Student: The target is a VRR-NUC domain-containing protein from Listeria: MKENDIENYLIREVKKRKGVCLKWVSPGNSGVPDRIVMNQKADFFIELKKPGEEPSPLQKFWIRKLTDLNKLVFVIDSKEGVDVFIRDVFSR

The starting design is a 94-residue minibinder: EEEEEEEEEESGAAVTFLRNMLSRLQIYLRGADSPEEKEKKYREFLKDHPELRKAFKKLGKKDKKAFLKRYIKVLKQFFPGVSDAEIKKFFKAQ

Computed backbone of the complex, before any changes:
């Protein structure tokens, strides 16, 4: 599937559960994760990729930096990956 | 202090998978209300996700070191009284 299809699916599934899924744009800081998902429990940084595609070097830099700060980061490349994420962060 | 390591470029599906699995583990452990529940959840997570160790075994030596360092750091947030060696032994014994 295409990255945009996966992103739209994530947005819908988060909204169904009354979460927030916002695009993250940081001028001057290329490669930050595509979206920040929020609920009452935590904030989640989401990098979306086409199936099988790896993050770029700039994206890897930001992912590493965020994980070193103990932020919850996910790289998602499929609808199944979205389902796993939603189950883990929006279920009891 | 051993921060003077020059990490080789990390890439590949196994590295990405393991990063996601660490995030999932953190979420799972944050749901525990007591130390006893936290330990039970940790053991269940490892039992339910044998693919975590399978992906770890696929890593090269340098990537294994980097992952274990991060894994221990994460686990000590939830189990501060447990030593690095104890965490490493338990992970490898699973």
């Amino acid at each position: 599937m295409k990255e945009n299809d996966i992103e739209n699916y994530l947005i819908r599934e988060v909204k169904k559960r009354k979460g927030v899924c916002l695009k993250w744009v940081s001028p001057g800081n290329s490669g930050v994760p595509d979206r920040i998902v929020m609920n009452q429990k935590a904030d989640f940084f989401i990098e979306l990729k086409k199936p099988g595609e790896e993050p770029s070097p700039l994206q890897k830099f930001w992912i590493r930096k965020l994980t070193d700060l103990n932020k919850l980061v996910f790289v998602i490349d499929s609808k199944e990956g979205v389902d796993v994420f939603i189950r883990d962060v929006f279920s009891r | 202090e051993e921060e003077e390591e020059e990490e080789e470029e990390e890439s590949g599906a196994a590295v990405t998978f393991l990063r996601n699995m660490l995030s999932r583990l953190q979420i799972y452990l944050r749901g525990a209300d007591s130390p006893e529940e936290k330990e039970k959840k940790y053991r269940e997570f490892l039992k339910d996700h044998p693919e975590l160790r399978k992906a770890f075994k696929k890593l090269g030596k340098k990537d294994k070191k980097a992952f274990l360092k991060r894994y221990i750091k994460v686990l000590k947030q939830f189990f501060p009284g447990v030593s690095d060696a104890e965490i490493k032994k338990f992970f490898k014994a699973q």

Where do they meet?

Tutor: Binder helix 1 lies across the target's strand residues Phe44 and Leu72 to Val75, reaching Glu54, Lys60, Ile63 and Asp88 around them. Binder helix 4 touches target Thr67 and Asn70. All structures and binding changes here are computed predictions, not laboratory measurements.

Student: What does the first step on the binder, p.Ser11Ala/p.Ser23Asn/p.Ile27Val, do?

Tutor: It ranks worse than the start and has no reliable pose. Ser23 originally hydrogen-bonds to the target's Val73 backbone, and Ile27 rests against target Phe44, Leu72 and Phe74. Asparagine may crowd the strand, or valine underfill that hydrophobic patch.

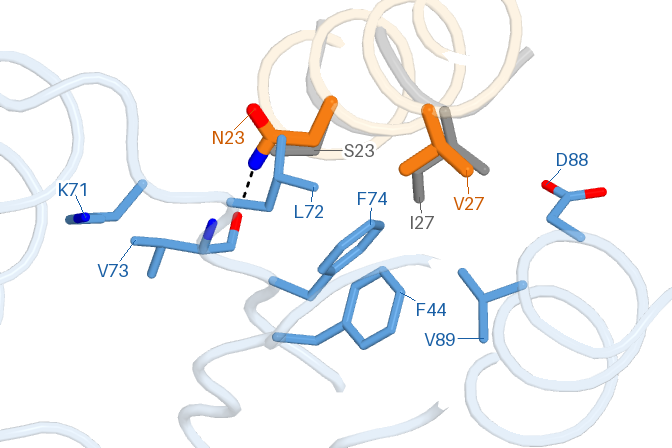
Binder p.Ile27Val and p.Ser23Asn near target Phe44, Leu72 and Phe74, with old side chains gray, new ones orange and target residues blue. Dashes in these pictures mark polar contacts in a single prediction; the text counts only contacts that most of the models share.

Student: And p.Glu10Tyr/p.Gly12Asn/p.Arg24Ile/p.Gln77Thr?

Tutor: It ranks about level, so the start stays. Position 24 still touches target Phe74 but loses its salt bridge to Asp88, and hydrogen bonds to target Lys60, Glu54 and Asn70 disappear. New contacts from binder Tyr28 and Asp48 to target Arg92 may compensate.

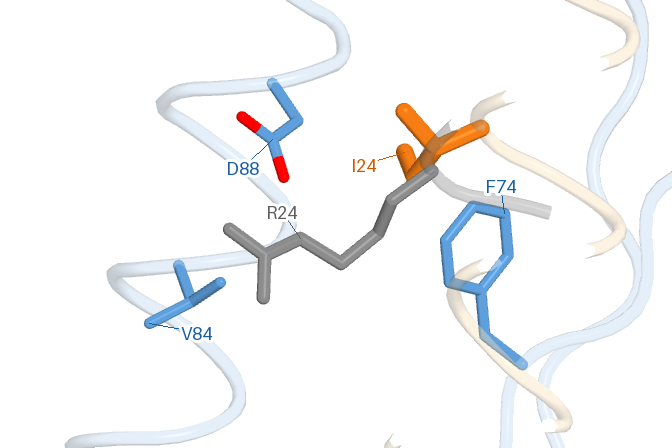
Binder p.Arg24Ile beside target Phe74, Val84 and Asp88.

Student: What about p.Arg19Tyr/p.Asp63Asn/p.Arg70Lys/p.Gln77Lys?

Tutor: Predicted binding is weaker. Beforehand, Arg19, Arg70 and Gln77 touch target Ile63, Thr67 and Asn70, respectively. The variant's placement is uncertain, so the cause stays open.

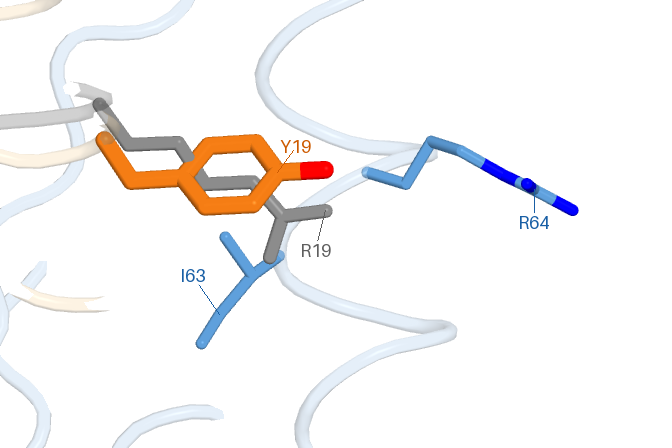
Binder p.Arg19Tyr near target Ile63 and Arg64.

Student: How does p.Glu10Tyr/p.Arg24Lys/p.Ile27Thr fare?

Tutor: It scores far below the start, without a dependable pose. Threonine brings a hydroxyl to the hydrophobic patch, and lysine may pair less well than arginine with target Asp88, but neither effect is isolated.

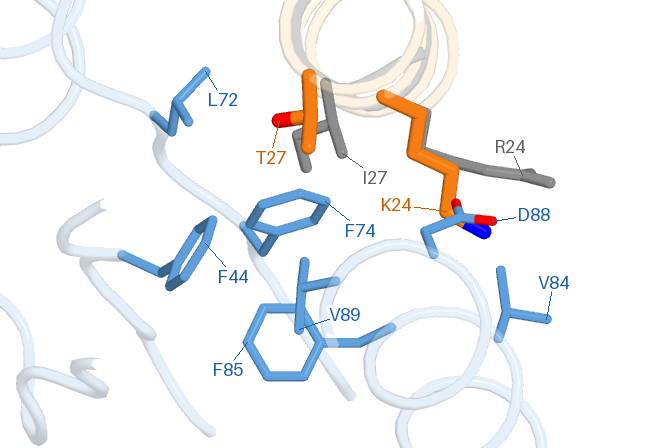
Binder p.Ile27Thr and p.Arg24Lys, overlaid on the earlier pose, near target Phe44, Phe74 and Asp88.

Student: And p.Gln26Arg/p.Tyr71Phe/p.Gln77Arg?

Tutor: This ranks worse. In the start, Gln26 lies against target Leu72, Gln77 bonds to target Asn70, and Tyr71 makes no lasting contact. With no trustworthy new pose, no single replacement can be blamed.

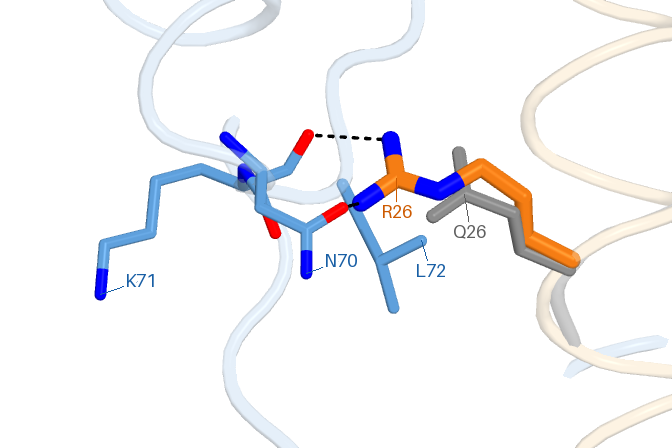
Binder p.Gln26Arg beside target Asn70, Lys71 and Leu72.

Student: What happens with p.Thr16Tyr/p.Asn20Trp/p.Ser23Tyr/p.Gln77Ser?

Tutor: The step is computed to be unfavorable, and its pose is unresolved. Asn20 and Ser23 ordinarily hydrogen-bond to the target backbone at Val75 and Val73. Large aromatic rings probably cannot reproduce that close polar fit.

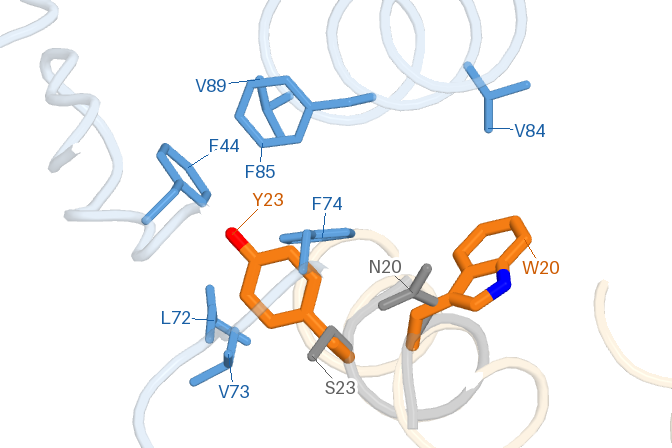
Binder p.Ser23Tyr and p.Asn20Trp, overlaid on the earlier pose, near target Leu72, Val73 and Phe74.

Student: What about p.Arg19Gln?

Tutor: It ranks far better and becomes the best design so far. Gln19 keeps arginine's contact with target Ile63 and adds hydrogen bonds to target Thr67 and the Val73 backbone. An amide can both donate and accept hydrogen bonds, which likely suits this spot between helix and strand.

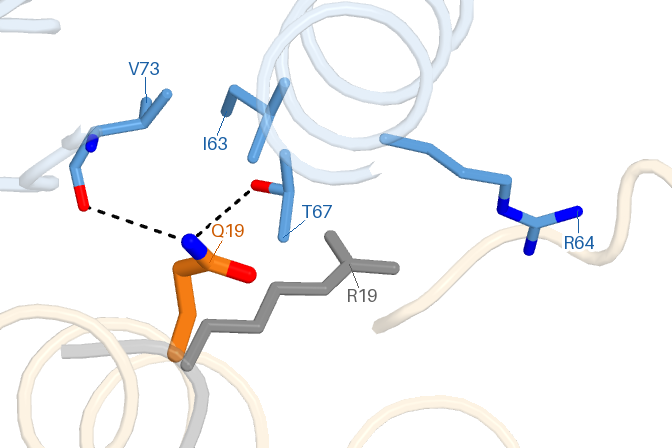
Binder p.Arg19Gln among target Ile63, Thr67 and Val73.

Student: Building on that, p.Arg70Lys?

Tutor: Predicted binding is weaker, so the replacement is dropped. Both side chains are positive and both touch target Thr67; the contacts do not explain the difference.

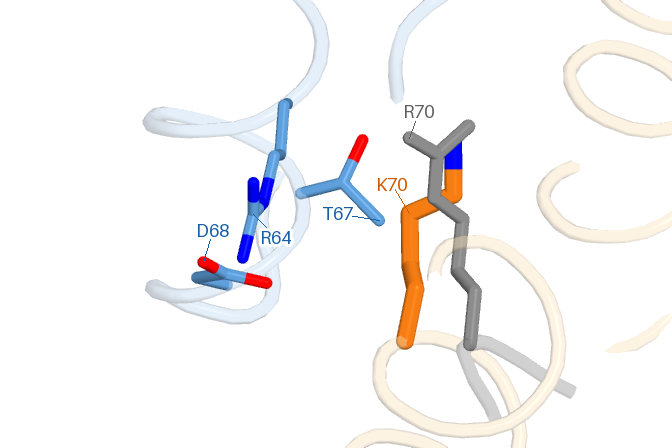
Binder p.Arg70Lys near target Arg64, Thr67 and Asp68.

Student: And p.Ser23Leu?

Tutor: It ranks far worse, with no clear placement. Leucine lacks the hydroxyl that bonds to the target's Val73 backbone, and may be too bulky here, even beside the target's hydrophobic Phe74.

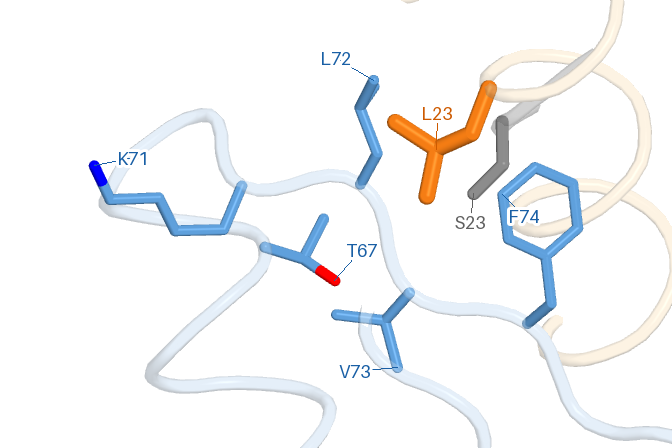
Binder p.Ser23Leu beside target Leu72, Val73 and Phe74.

Student: How about p.Glu7Asp/p.Glu8Asp/p.Gln19Ser/p.Gln77Met?

Tutor: It scores below the best design so far. Ser19 only grazes target Ile63 and loses glutamine's hydrogen bonds, presumably for lack of reach. Met77 touches target Asn70 without bonding to it, while positions 7 and 8 stay off the interface. A new backbone bond from Ala13 to target Glu54 apparently cannot compensate.

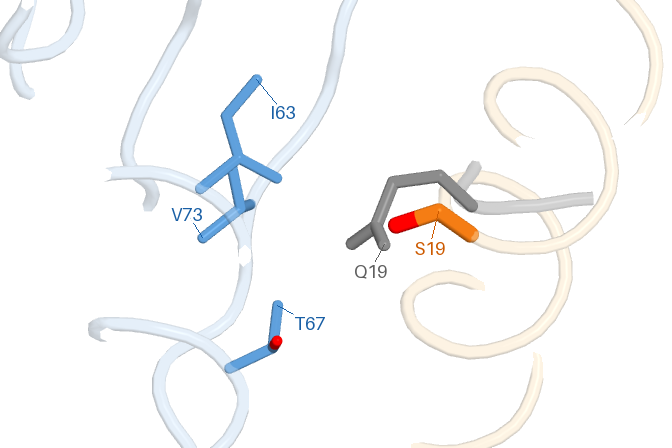
Binder p.Gln19Ser near target Ile63, Thr67 and Val73.

Student: What does p.Gly12Ala/p.Arg70Leu/p.Gln77Arg do?

Tutor: Predicted binding is stronger, and all three replacements carry forward. Ala12 sits against target Glu54, which glycine only brushes. Leu70 extends the contact with target Thr67 to Arg64 and Asp68. Arg77 keeps a hydrogen bond to target Asn70 and adds others to the backbone of Thr67 and Asp68, whose carbonyls suit arginine's donors. Binder Asp63 also gains salt bridges to target Lys60 and Arg64. The credit belongs to the set, especially as Arg77 also appears in an earlier, unfavorable step.

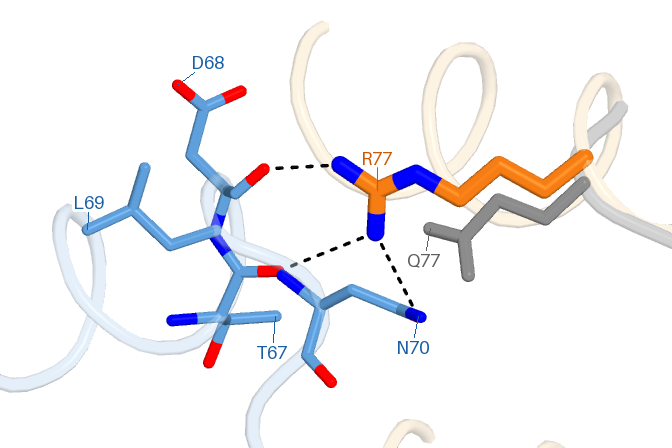
Binder p.Gln77Arg beside target Thr67, Asp68 and Asn70.

Student: And p.Thr16Tyr/p.Asn20Leu/p.Arg24His/p.Leu70Arg?

Tutor: That ranks far worse and yields no reliable pose. Leucine cannot make Asn20's side-chain bond to the target's Val75 backbone, and mostly neutral histidine is a poor substitute for Arg24 opposite target Asp88. Either could matter, as could the other replacements.

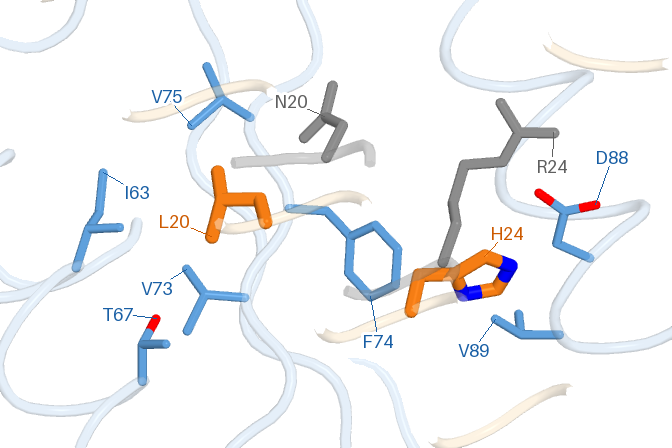
Binder p.Arg24His and p.Asn20Leu near target Phe74, Val75 and Asp88.

Student: What about p.Asn20Asp?

Tutor: It is computed to be strongly unfavorable, leaving the pose uncertain. Aspartate has nearly asparagine's shape but cannot donate a hydrogen bond. It probably loses the link to the target's Val75 backbone and puts a negative charge near a carbonyl.

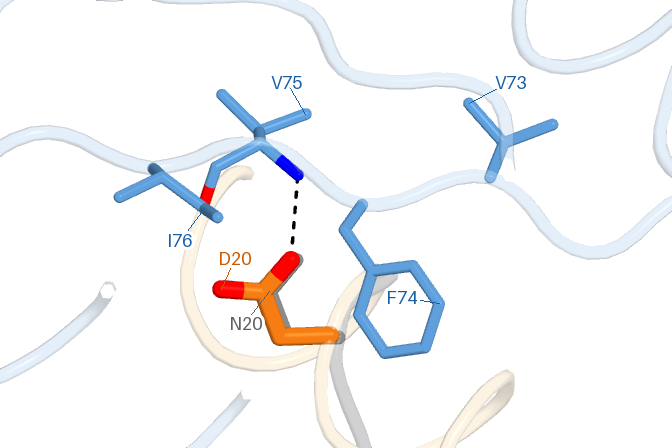
Binder p.Asn20Asp beside target Val73, Phe74 and Val75.

Student: How does p.Glu1Ser/p.Val15Glu/p.Ser23Thr/p.Gly60Thr fare?

Tutor: It scores above the best design so far and takes its place. Where Val15 simply touches target Lys60, Glu15 forms salt bridges with target Lys60 and Arg64. Thr23 keeps the bond to the target's Val73 backbone and, with its extra methyl, contacts Leu72 and Val73 as well as Phe74. Binder positions 1 and 60 make no lasting contact.

Elsewhere, Thr16 gains a hydrogen bond to target Glu54, while losses include Asp63's bridge to target Lys60. Glu15 and Thr23 are plausible contributors, though neither is tested alone.

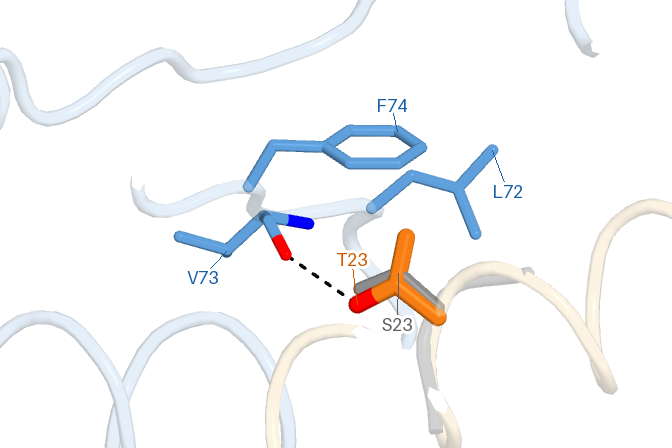
Binder p.Ser23Thr against target Leu72, Val73 and Phe74.

Student: And p.Glu15Val/p.Asn20Ser/p.Gln26Val/p.Leu70Lys?

Tutor: Predicted binding is far weaker, with no dependable placement. Val15 cannot form the salt bridges, and Ser20 may be too short to reach target Val75. The contacts of Gln26 with target Leu72, and of Leu70 with target Thr67 and Asp68, may suffer too.

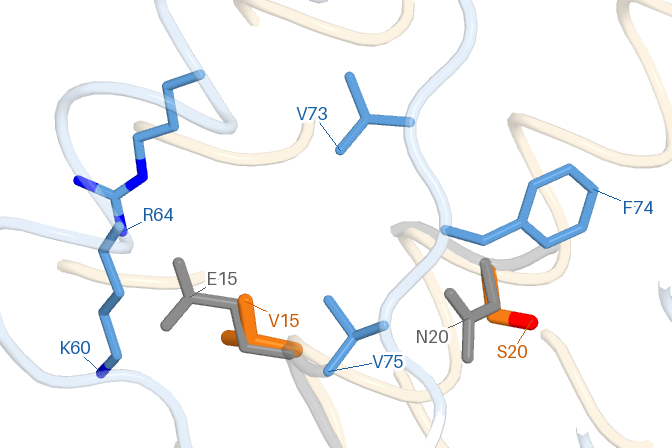
Binder p.Asn20Ser and p.Glu15Val, overlaid on the earlier pose, near target Lys60, Arg64 and Val75.

Student: What about p.Ala12Ser?

Tutor: The ranking is essentially unchanged, so alanine stays. Serine keeps the contact with target Glu54 and adds a hydrogen bond to target Lys60, perhaps worth little in competition with water.

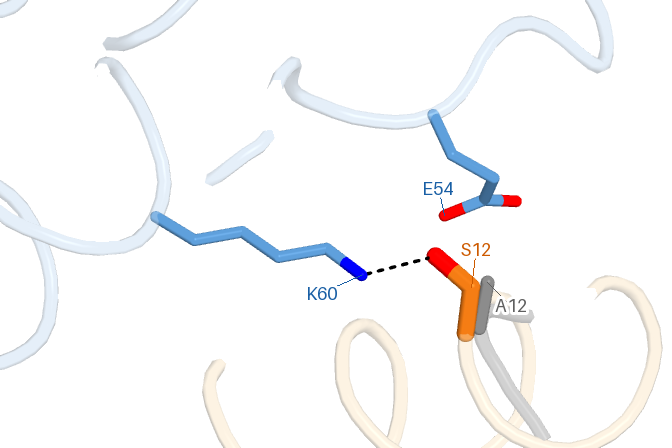
Binder p.Ala12Ser near target Glu54 and Lys60.

Student: Which design is best overall?

Tutor: The one carrying p.Glu1Ser/p.Gly12Ala/p.Val15Glu/p.Arg19Gln/p.Ser23Thr/p.Gly60Thr/p.Arg70Leu/p.Gln77Arg. It ranks far better than the start and has a confidently predicted interface. Its sequence is: SEEEEEEEEESAAAETFLQNMLTRLQIYLRGADSPEEKEKKYREFLKDHPELRKAFKKLTKKDKKAFLKLYIKVLKRFFPGVSDAEIKKFFKAQ

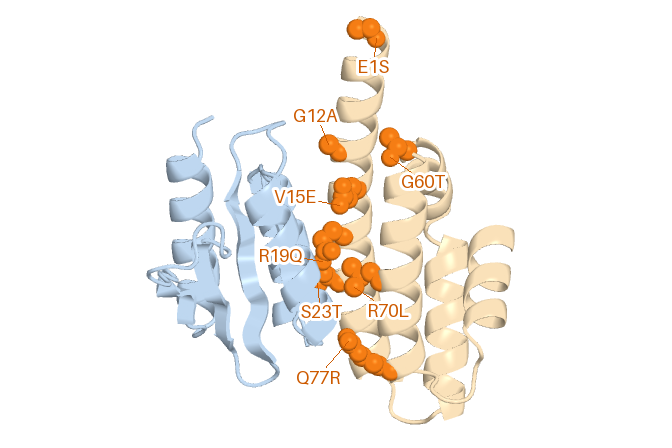
The whole final complex, with the target pale blue, the binder pale orange and side chains that differ from the start as orange spheres.

Student: So what does this target want from a binder?

Tutor: The predictions favor polar side chains that hydrogen-bond to the target's strand backbone at Val73 and Val75: glutamine at binder position 19, asparagine at 20, and a small hydroxyl residue at 23. Single replacements give the clearest evidence at these positions.

Around them, on evidence from combined steps, they favor hydrophobic Ile27 over target Phe44, Leu72 and Phe74, and acidic Glu15 facing target Lys60 and Arg64. On helix 4, they favor Leu70 and Arg77 against target Thr67 and Asp68. Arg24 pairs with target Asp88, although one variant with isoleucine there holds level.

They disfavor aspartate at 20, leucine at 23 and lysine at 70. Less certainly, they also argue against shortening 19, putting bulky rings at 20 or 23, and making 27 smaller or more polar.